Our starting point was a 92-residue helical minibinder, modelled against an immunity protein 45 domain-containing protein from Pasteurellaceae.

Target: MFYLLEEYEDELLWSGDIFRVFIQNKGENYYTDRVVDFIIFETEDVDRPLGLLSISGYKAEKIAFIFPKEAFKKDAIYSLDKNWIEKNIYDYLYLHKECDKVFISKNDSILPF

Starting binder: DEERRKRYEKLREEARELLRKAIAFRNIRNEAYRKGEKPPYSRKEALSLSRSFVSLVKFLQPGPDSDEALEEAEKRRAKLKKRLAEIDAKLQ

Predicted starting complex, target first:
Amino acid sequence: MFYLLEEYEDELLWSGDIFRVFIQNKGENYYTDRVVDFIIFETEDVDRPLGLLSISGYKAEKIAFIFPKEAFKKDAIYSLDKNWIEKNIYDYLYLHKECDKVFISKNDSILPF
Amino acid sequence: DEERRKRYEKLREEARELLRKAIAFRNIRNEAYRKGEKPPYSRKEALSLSRSFVSLVKFLQPGPDSDEALEEAEKRRAKLKKRLAEIDAKLQ
Repeated sequence: MFYLLEEYEDELLWSGDIFRVFIQNKGENYYTDRVVDFIIFETEDVDRPLGLLSISGYKAEKIAFIFPKEAFKKDAIYSLDKNWIEKNIYDYLYLHKECDKVFISKNDSILPF
Repeated sequence: DEERRKRYEKLREEARELLRKAIAFRNIRNEAYRKGEKPPYSRKEALSLSRSFVSLVKFLQPGPDSDEALEEAEKRRAKLKKRLAEIDAKLQ
């Protein structure tokens, strides 16, 4: 189930959670896909242990980025601080220049086939 | 083409099972972290699992449009199955 980022109850995000990003691009362009999914995945970087891996589109399988140290909750090992995500994620998710909305889902809803 | 469709349907059924299992195995690591315990398999294995997971999903979303694409998707399924079996052995 997908929840709007600002309405998501949990203070922490974990490996396997999904960001569903709605992009307000020109919309008039050649593609109709305004939705891009990313999965939170574990990296091998001990200082930045989580990142986003693209699930869909031609960028599927590519690492979108690895979260900076400030994104991680100090007292919850290997989790992201939702408050930091709310304040900052839009600066990092600029596919087609404008990110309209971000939804969060726990990791059991990404199989649309 | 009927044969390809049947192979694709079988592939999708098997892939869904493996993808659900991959999700369950990832949740094992998250639960260990929540409890302050040592996860039962490594971060390197978790990364490999995540890459294999997304790799298989990529080849299933548009569906195979050729025998070569179907063979590639079947190879990705086999790779994920192997990763899961290796981790499963450690969970026993």

The binder's first helix ran from the target's C-terminal Phe113, past Asn107, to Trp14 and Glu42. Its second helix lay across the target's Phe41, Leu53 and Glu61. Every structure and every verdict on binding here came from computation, with nothing measured. Throughout, mutated residues belong to the binder, and the residues they touch belong to the target.

## Trial 1

We begin with glutamate in place of Arg34, glycine in place of Ala46 and leucine in place of Val54. Arg34 had rested on Trp14, Ala46 had grazed Glu42, and Val54 had sat against Leu53 and Glu61. Predicted binding was greatly reduced. No reliable pose emerged, leaving no contacts to explain why.

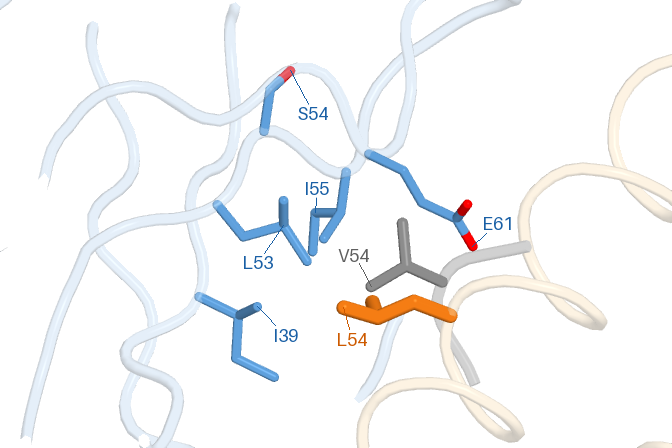
Leucine in place of Val54 near the target's Leu53 and Glu61, with old side chains gray, new ones orange and target residues blue. The close-ups each come from a single predicted structure, whose polar contacts are dashed; some don't hold up in repeat predictions, and the text doesn't count them.

## Trial 2

Next came serine in place of Arg26, tyrosine in place of Ala46 and glutamate in place of Arg51. Arg26 had lain against Ser15 and Gly16; the others only brushed the target. This variant came out far behind in the prediction, again without a trustworthy pose. Both trials changed Ala46, so that position may be sensitive, though neither isolated it.

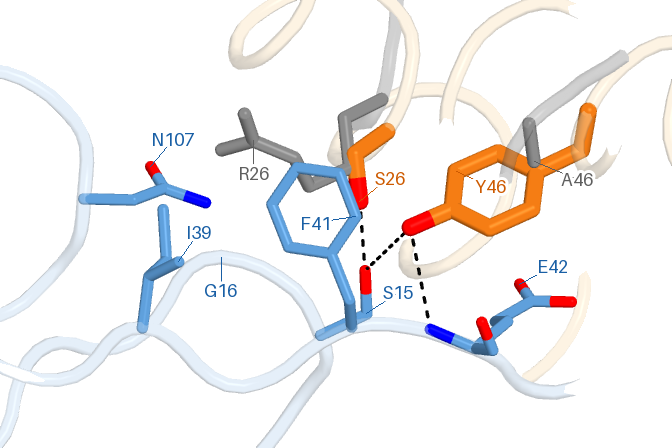
Serine in place of Arg26 and tyrosine in place of Ala46, with the target's Ser15, Gly16 and Glu42.

## Trial 3

This trial put valine in place of Arg16, leucine in place of Ile23 and valine in place of Phe53. Arg16 had hydrogen-bonded to Phe113's backbone, Ile23 had touched Asn107, and Phe53 had skimmed Ile39. The calculation strongly disfavored the result. The binder shifted, with Val16 meeting Ile55 and Leu23 reaching Ser15, Gly16 and Glu42, perhaps because its hold on the target's tail had loosened.

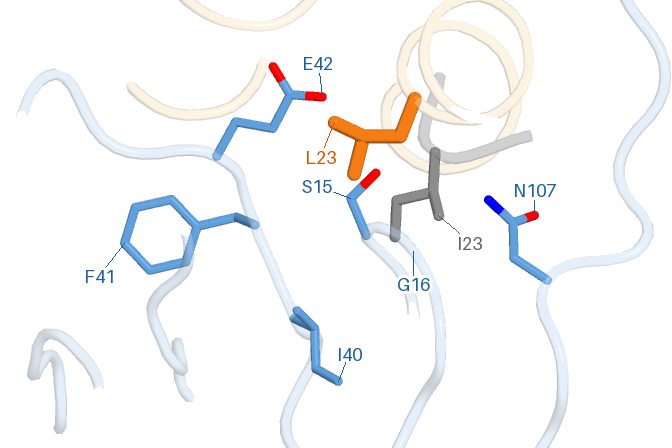
Leucine in place of Ile23 near the target's Ser15, Gly16 and Glu42, with the old binder laid onto the new pose.

## Trial 4

Now consider glutamate in place of Arg26, beside Ser15 and Gly16, and tyrosine in place of Arg51, which had grazed Glu61 and Ile63. The modelled interaction got weaker. Glu26 hydrogen-bonded to Ser15 and Tyr51 met Leu53, but the binder's Ser55 lost its bond to Glu61. Giving up positive charge probably suited this acidic surface poorly.

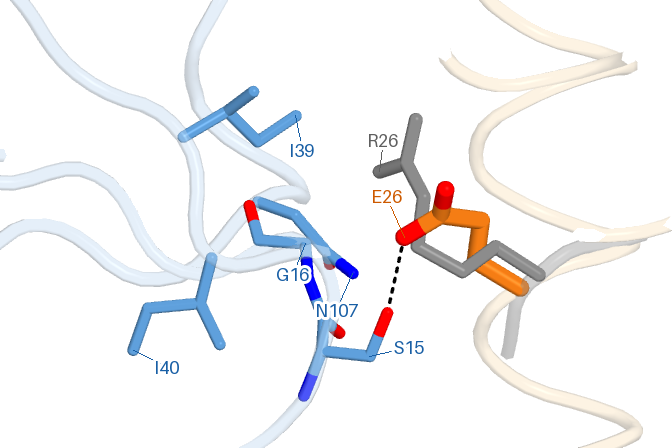
Glutamate in place of Arg26, with the target's Ser15, Gly16 and Asn107.

## Trial 5

Here we had valine in place of Ile23, which had touched Asn107, and histidine in place of Asn30, which had contacted Trp14 and bonded to Ser15's backbone. Predicted binding was reduced. Val23 met Asp108, while His30 kept Trp14 but dropped the hydrogen bond, a plausible cost. The binder's Ser55 also let go of Glu61.

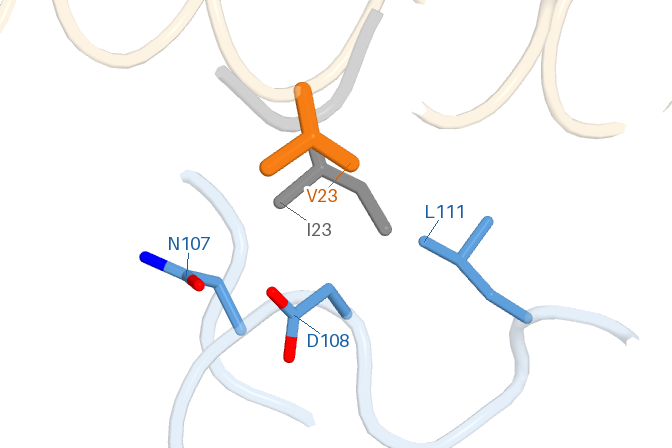
Valine in place of Ile23, with the target's Asn107 and Asp108.

## Trial 6

The next pair was aspartate in place of Leu19 and arginine in place of Asn27. Leu19 had leaned on Leu111 and Phe113, and Asn27 had hydrogen-bonded to Asn107. Predicted binding improved, making this the best design so far, and both mutations were carried forward.

Asp19 hydrogen-bonded to Ser109 and still touched Leu111, while Arg27 only brushed Asn107. The binder's Ile23 gained a backbone bond to Asn107, and its Arg16 lost the bond to Phe113 but reached Leu111. A better polar match to this loop may explain the gain, though neither mutation was tested alone.

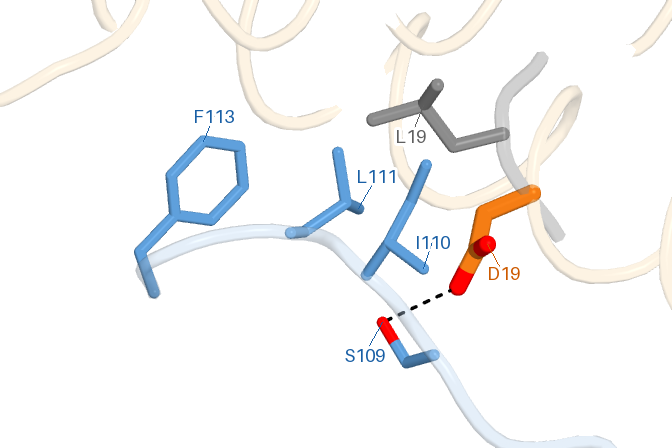
Aspartate in place of Leu19, with the target's Ser109, Leu111 and Phe113.

## Trial 7

Onto that design went asparagine in place of Arg12, phenylalanine in place of Arg43 and methionine in place of Phe53. Arg12 had touched Phe113, Arg43 had bonded to the backbone of Thr43 and Asp45, and Phe53 had covered Ile110 and Leu111. The variant came out behind in the prediction. Asn12 kept its contact, but Phe43 could make no side-chain hydrogen bonds and Met53 held only Ile110. Thinner hydrophobic coverage may have contributed.

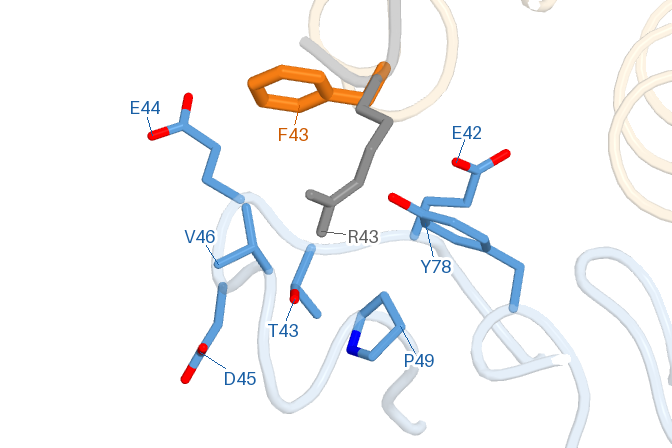
Phenylalanine in place of Arg43, with the target's Thr43, Glu44 and Asp45.

## Trial 8

Then came lysine in place of Arg29, which had formed a salt bridge with Glu42, and methionine in place of Ser55, which had hydrogen-bonded to Glu61. Predicted binding was essentially unchanged, and neither was kept. Lys29 preserved the bridge and Met55 lay against Glu61, suggesting that either positive side chain could serve at 29.

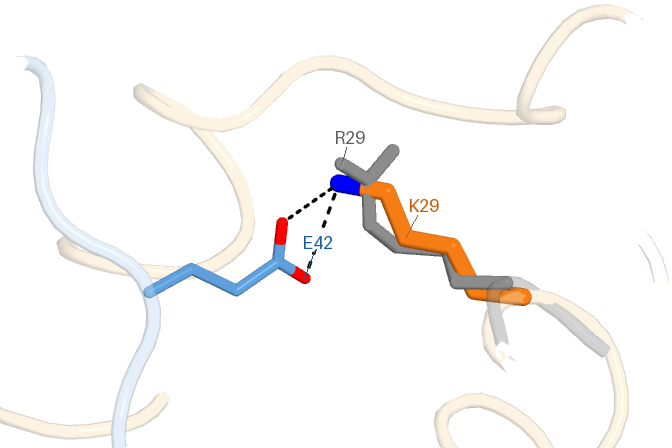
Lysine in place of Arg29, with the target's Glu42.

## Trial 9

This variant carried tryptophan in place of Tyr8, phenylalanine in place of Ile23 and serine in place of Gln61. Tyr8 had made no lasting contact, Ile23 had lined the loop from Asn107 to Ser109, and Gln61 had touched Pro112. The modelled interaction got much weaker. Phe23 lacked the backbone bond to Asn107, the binder's Arg26 lost its own bond there, and Ser61 hardly reached Pro112. The ring may have crowded the loop.

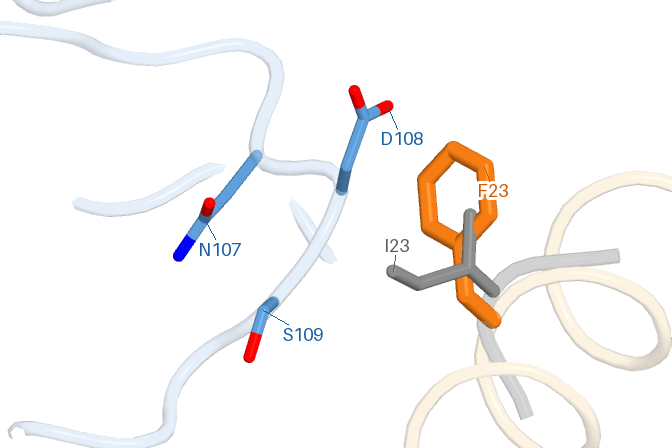
Phenylalanine in place of Ile23, with the target's Asn107, Asp108 and Ser109.

## Trial 10

Against the same loop went glutamine in place of Ile23, together with valine in place of Arg34, which had rested on Trp14. The prediction came out about level, and the best design so far stood. Gln23 retained the backbone bond to Asn107 and Val34 still touched Trp14, so those contacts apparently mattered more than the side chains supplying them.

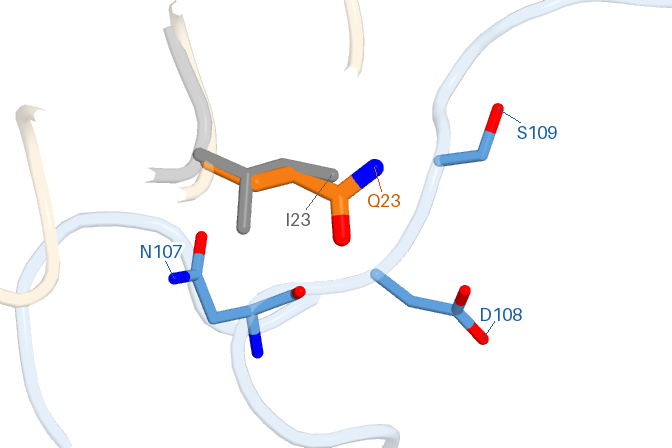
Glutamine in place of Ile23, with the target's Asn107, Asp108 and Ser109.

## Trial 11

Next were arginine in place of Ala22, asparagine in place of Arg26 and arginine in place of Tyr33. Ala22 had lacked a steady partner, Arg26 had touched Gly16 and bonded to Asn107, and Tyr33 had touched Tyr78 and bonded to Glu42. The calculation favored this set, and all three stayed in the new best design so far.

Arg22 hydrogen-bonded to Asp108's backbone, Asn26 linked Ser15's backbone with Asn107, and Arg33 formed a salt bridge with Glu42 while keeping Tyr78. Extra positive charge near acidic residues plausibly helped, but the credit could not be divided.

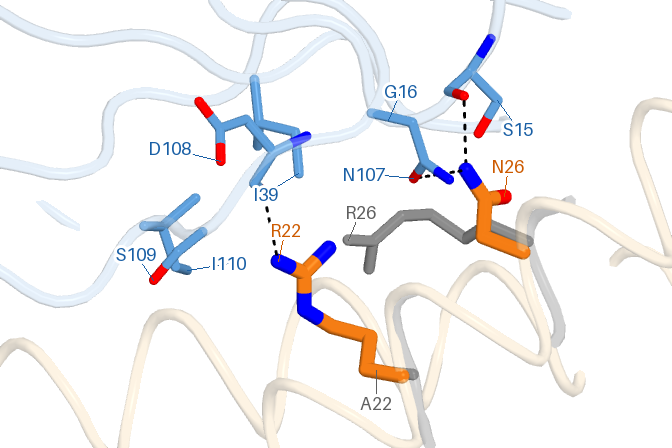
Asparagine in place of Arg26 and arginine in place of Ala22, with the target's Ser15, Asn107 and Asp108.

## Trial 12

From there we move to aspartate in place of Asn30, valine in place of Arg33 and aspartate in place of Ser55. The old residues had engaged Trp14 and Ser15, Glu42 and Tyr78, and Glu61, respectively. Predicted binding was sharply reduced. In a different pose, Asp30 bonded along Ile77 to Ser79, Val33 met Asp75, and Asp55 had no stable partner. Losing a salt bridge while adding negative charge probably undermined the original fit.

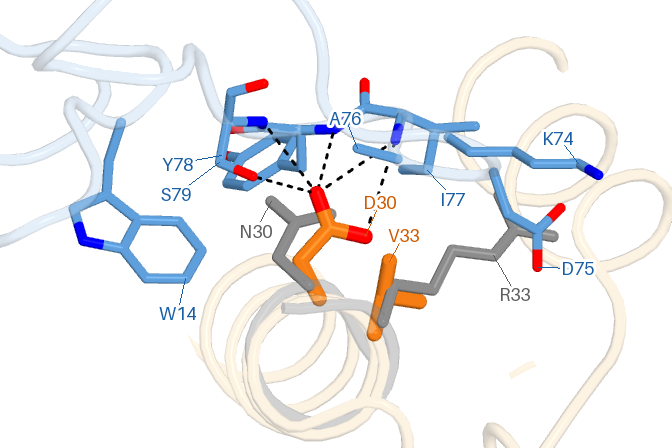
Aspartate in place of Asn30 and valine in place of Arg33 near the target's Trp14, Asp75 and Tyr78, with the old binder laid onto the new pose.

## Trial 13

This trial had phenylalanine in place of Arg22, alanine in place of Ser50 and arginine in place of Lys58. Arg22 had bonded to Asp108, Ser50 had skimmed Phe41 and Leu53, and Lys58 had paired with Glu61. The calculation disfavored the combination. Arg58 kept the salt bridge and Ala50 stayed marginal, but Phe22 turned to Ile39 and the binder's Asn26 lost its bond to Ser15. The missing hydrogen bonds were a likely cause.

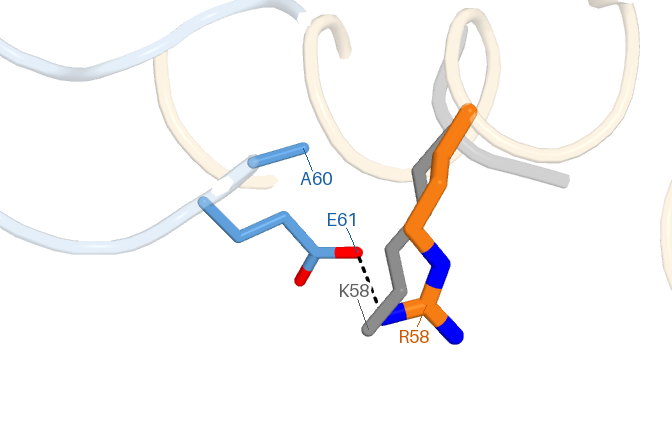
Arginine in place of Lys58, with the target's Ala60 and Glu61.

## Trial 14

Now take glutamate in place of Arg22 and tyrosine in place of Ile23, both along the Asp108 loop, plus aspartate in place of Val54, which had nestled against Leu53, Ile55 and Glu61. The design fell far behind in the prediction, and no dependable pose was found. Acids near Asp108 and Glu61 could have been repelled, and the ring could have crowded the loop.

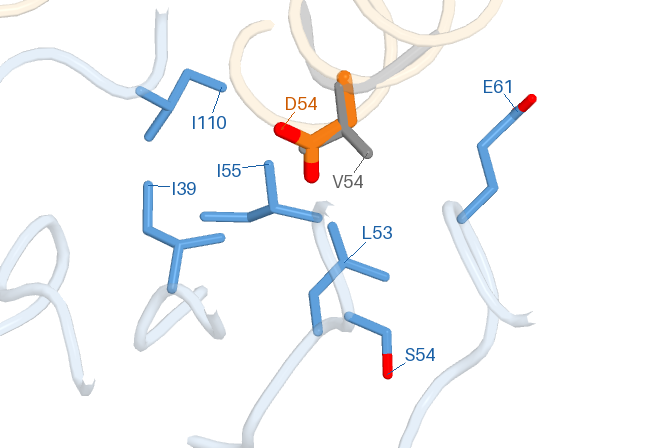
Aspartate in place of Val54 near the target's Leu53, Ile55 and Glu61, with the variant laid onto the earlier design's pose.

## Trial 15

Then came alanine in place of Asn26, alanine in place of Arg43 and arginine in place of Ser55. Asn26 had linked Ser15 and Asn107, Arg43 had bonded to Thr43's backbone, and Ser55 had touched Glu61. The modelled interaction stayed about the same, and nothing was adopted. Both alanines gave up hydrogen bonds, while Arg55 gained a salt bridge with Glu61. Either the gain offset the losses or those bonds were dispensable.

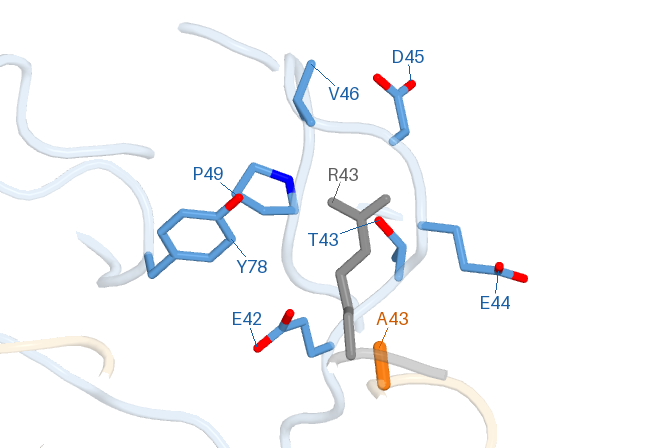
Alanine in place of Arg43, with the target's Glu42, Thr43 and Val46.

## Trial 16

Here the mutations were isoleucine in place of Arg27, which had brushed Asn107, and asparagine in place of Arg29, a salt-bridge partner of Glu42. Predicted binding was reduced. Ile27 remained peripheral, and Asn29 scarcely reached Glu42. Since lysine had been tolerated at 29, the lost bridge was the likelier explanation.

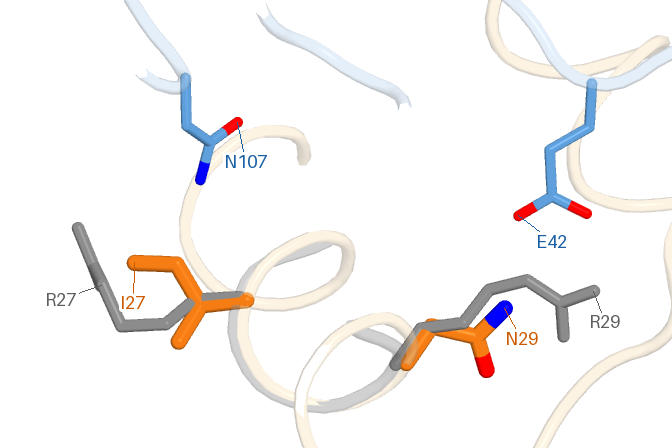
Asparagine in place of Arg29 and isoleucine in place of Arg27, with the target's Glu42 and Asn107.

## Trial 17

This pair was leucine in place of Ser50, which had skimmed Phe41 and Leu53, and leucine in place of Phe53, which had covered Ile110 and Leu111. Predicted binding held roughly steady, so neither was retained. Leu50 reached Ile39 and the binder's Leu53 kept both partners, suggesting that this patch did not require an aromatic ring.

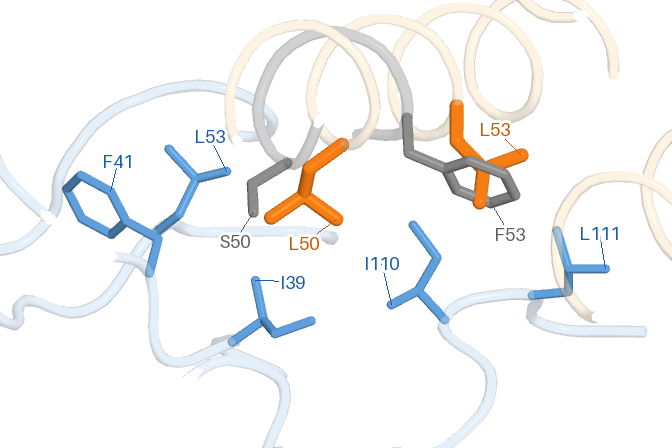
Leucine in place of both Ser50 and Phe53, with the target's Ile39, Ile110 and Leu111.

## What the target wants

The overall best design came from trial 11. It carried Asp19, Arg22, Asn26, Arg27 and Arg33, and came out ahead of the start with a confidently predicted interface.

Final binder: DEERRKRYEKLREEARELDRKRIAFNRIRNEARRKGEKPPYSRKEALSLSRSFVSLVKFLQPGPDSDEALEEAEKRRAKLKKRLAEIDAKLQ

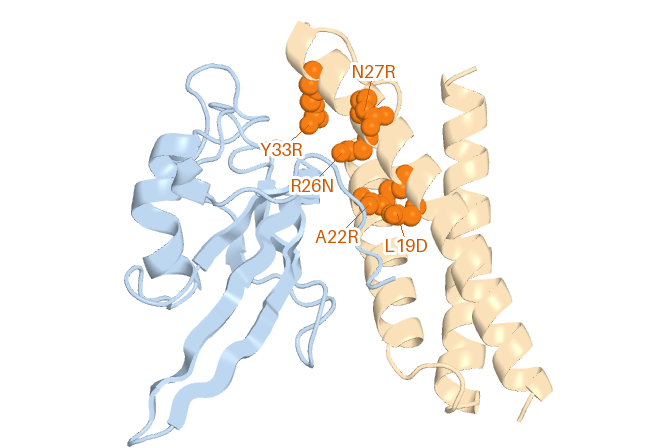
The whole final complex, with the target pale blue, the binder pale orange and side chains that differ from the start as orange spheres.

The predictions favored positive side chains facing the target's acids: binder positions 29 and 33 at Glu42, and 58 at Glu61. Along the target's Asn107 to Ser109, they favored hydrogen bonding from Asp19, Arg22 and the backbone of position 23, where isoleucine or glutamine fitted. The binder's Asn30 suited the target's Trp14 and Ser15. Hydrophobic contact came from phenylalanine or leucine at 53 against the target's Ile110 and Leu111, and from valine at 54 against its Leu53 and Ile55. Binder positions 26, 34, 43 and 55 accepted some quite different side chains.

Because mutations always came in groups, the cautions remain inferences. The predictions disfavored designs with rings at 23, with Ala46 or Val54 replaced, or with a Glu42 salt bridge removed. They also disfavored every design with an acid at 22, 26, 30, 34, 51, 54 or 55; only at 19, beside the target's Ser109, was a new acid part of a predicted improvement.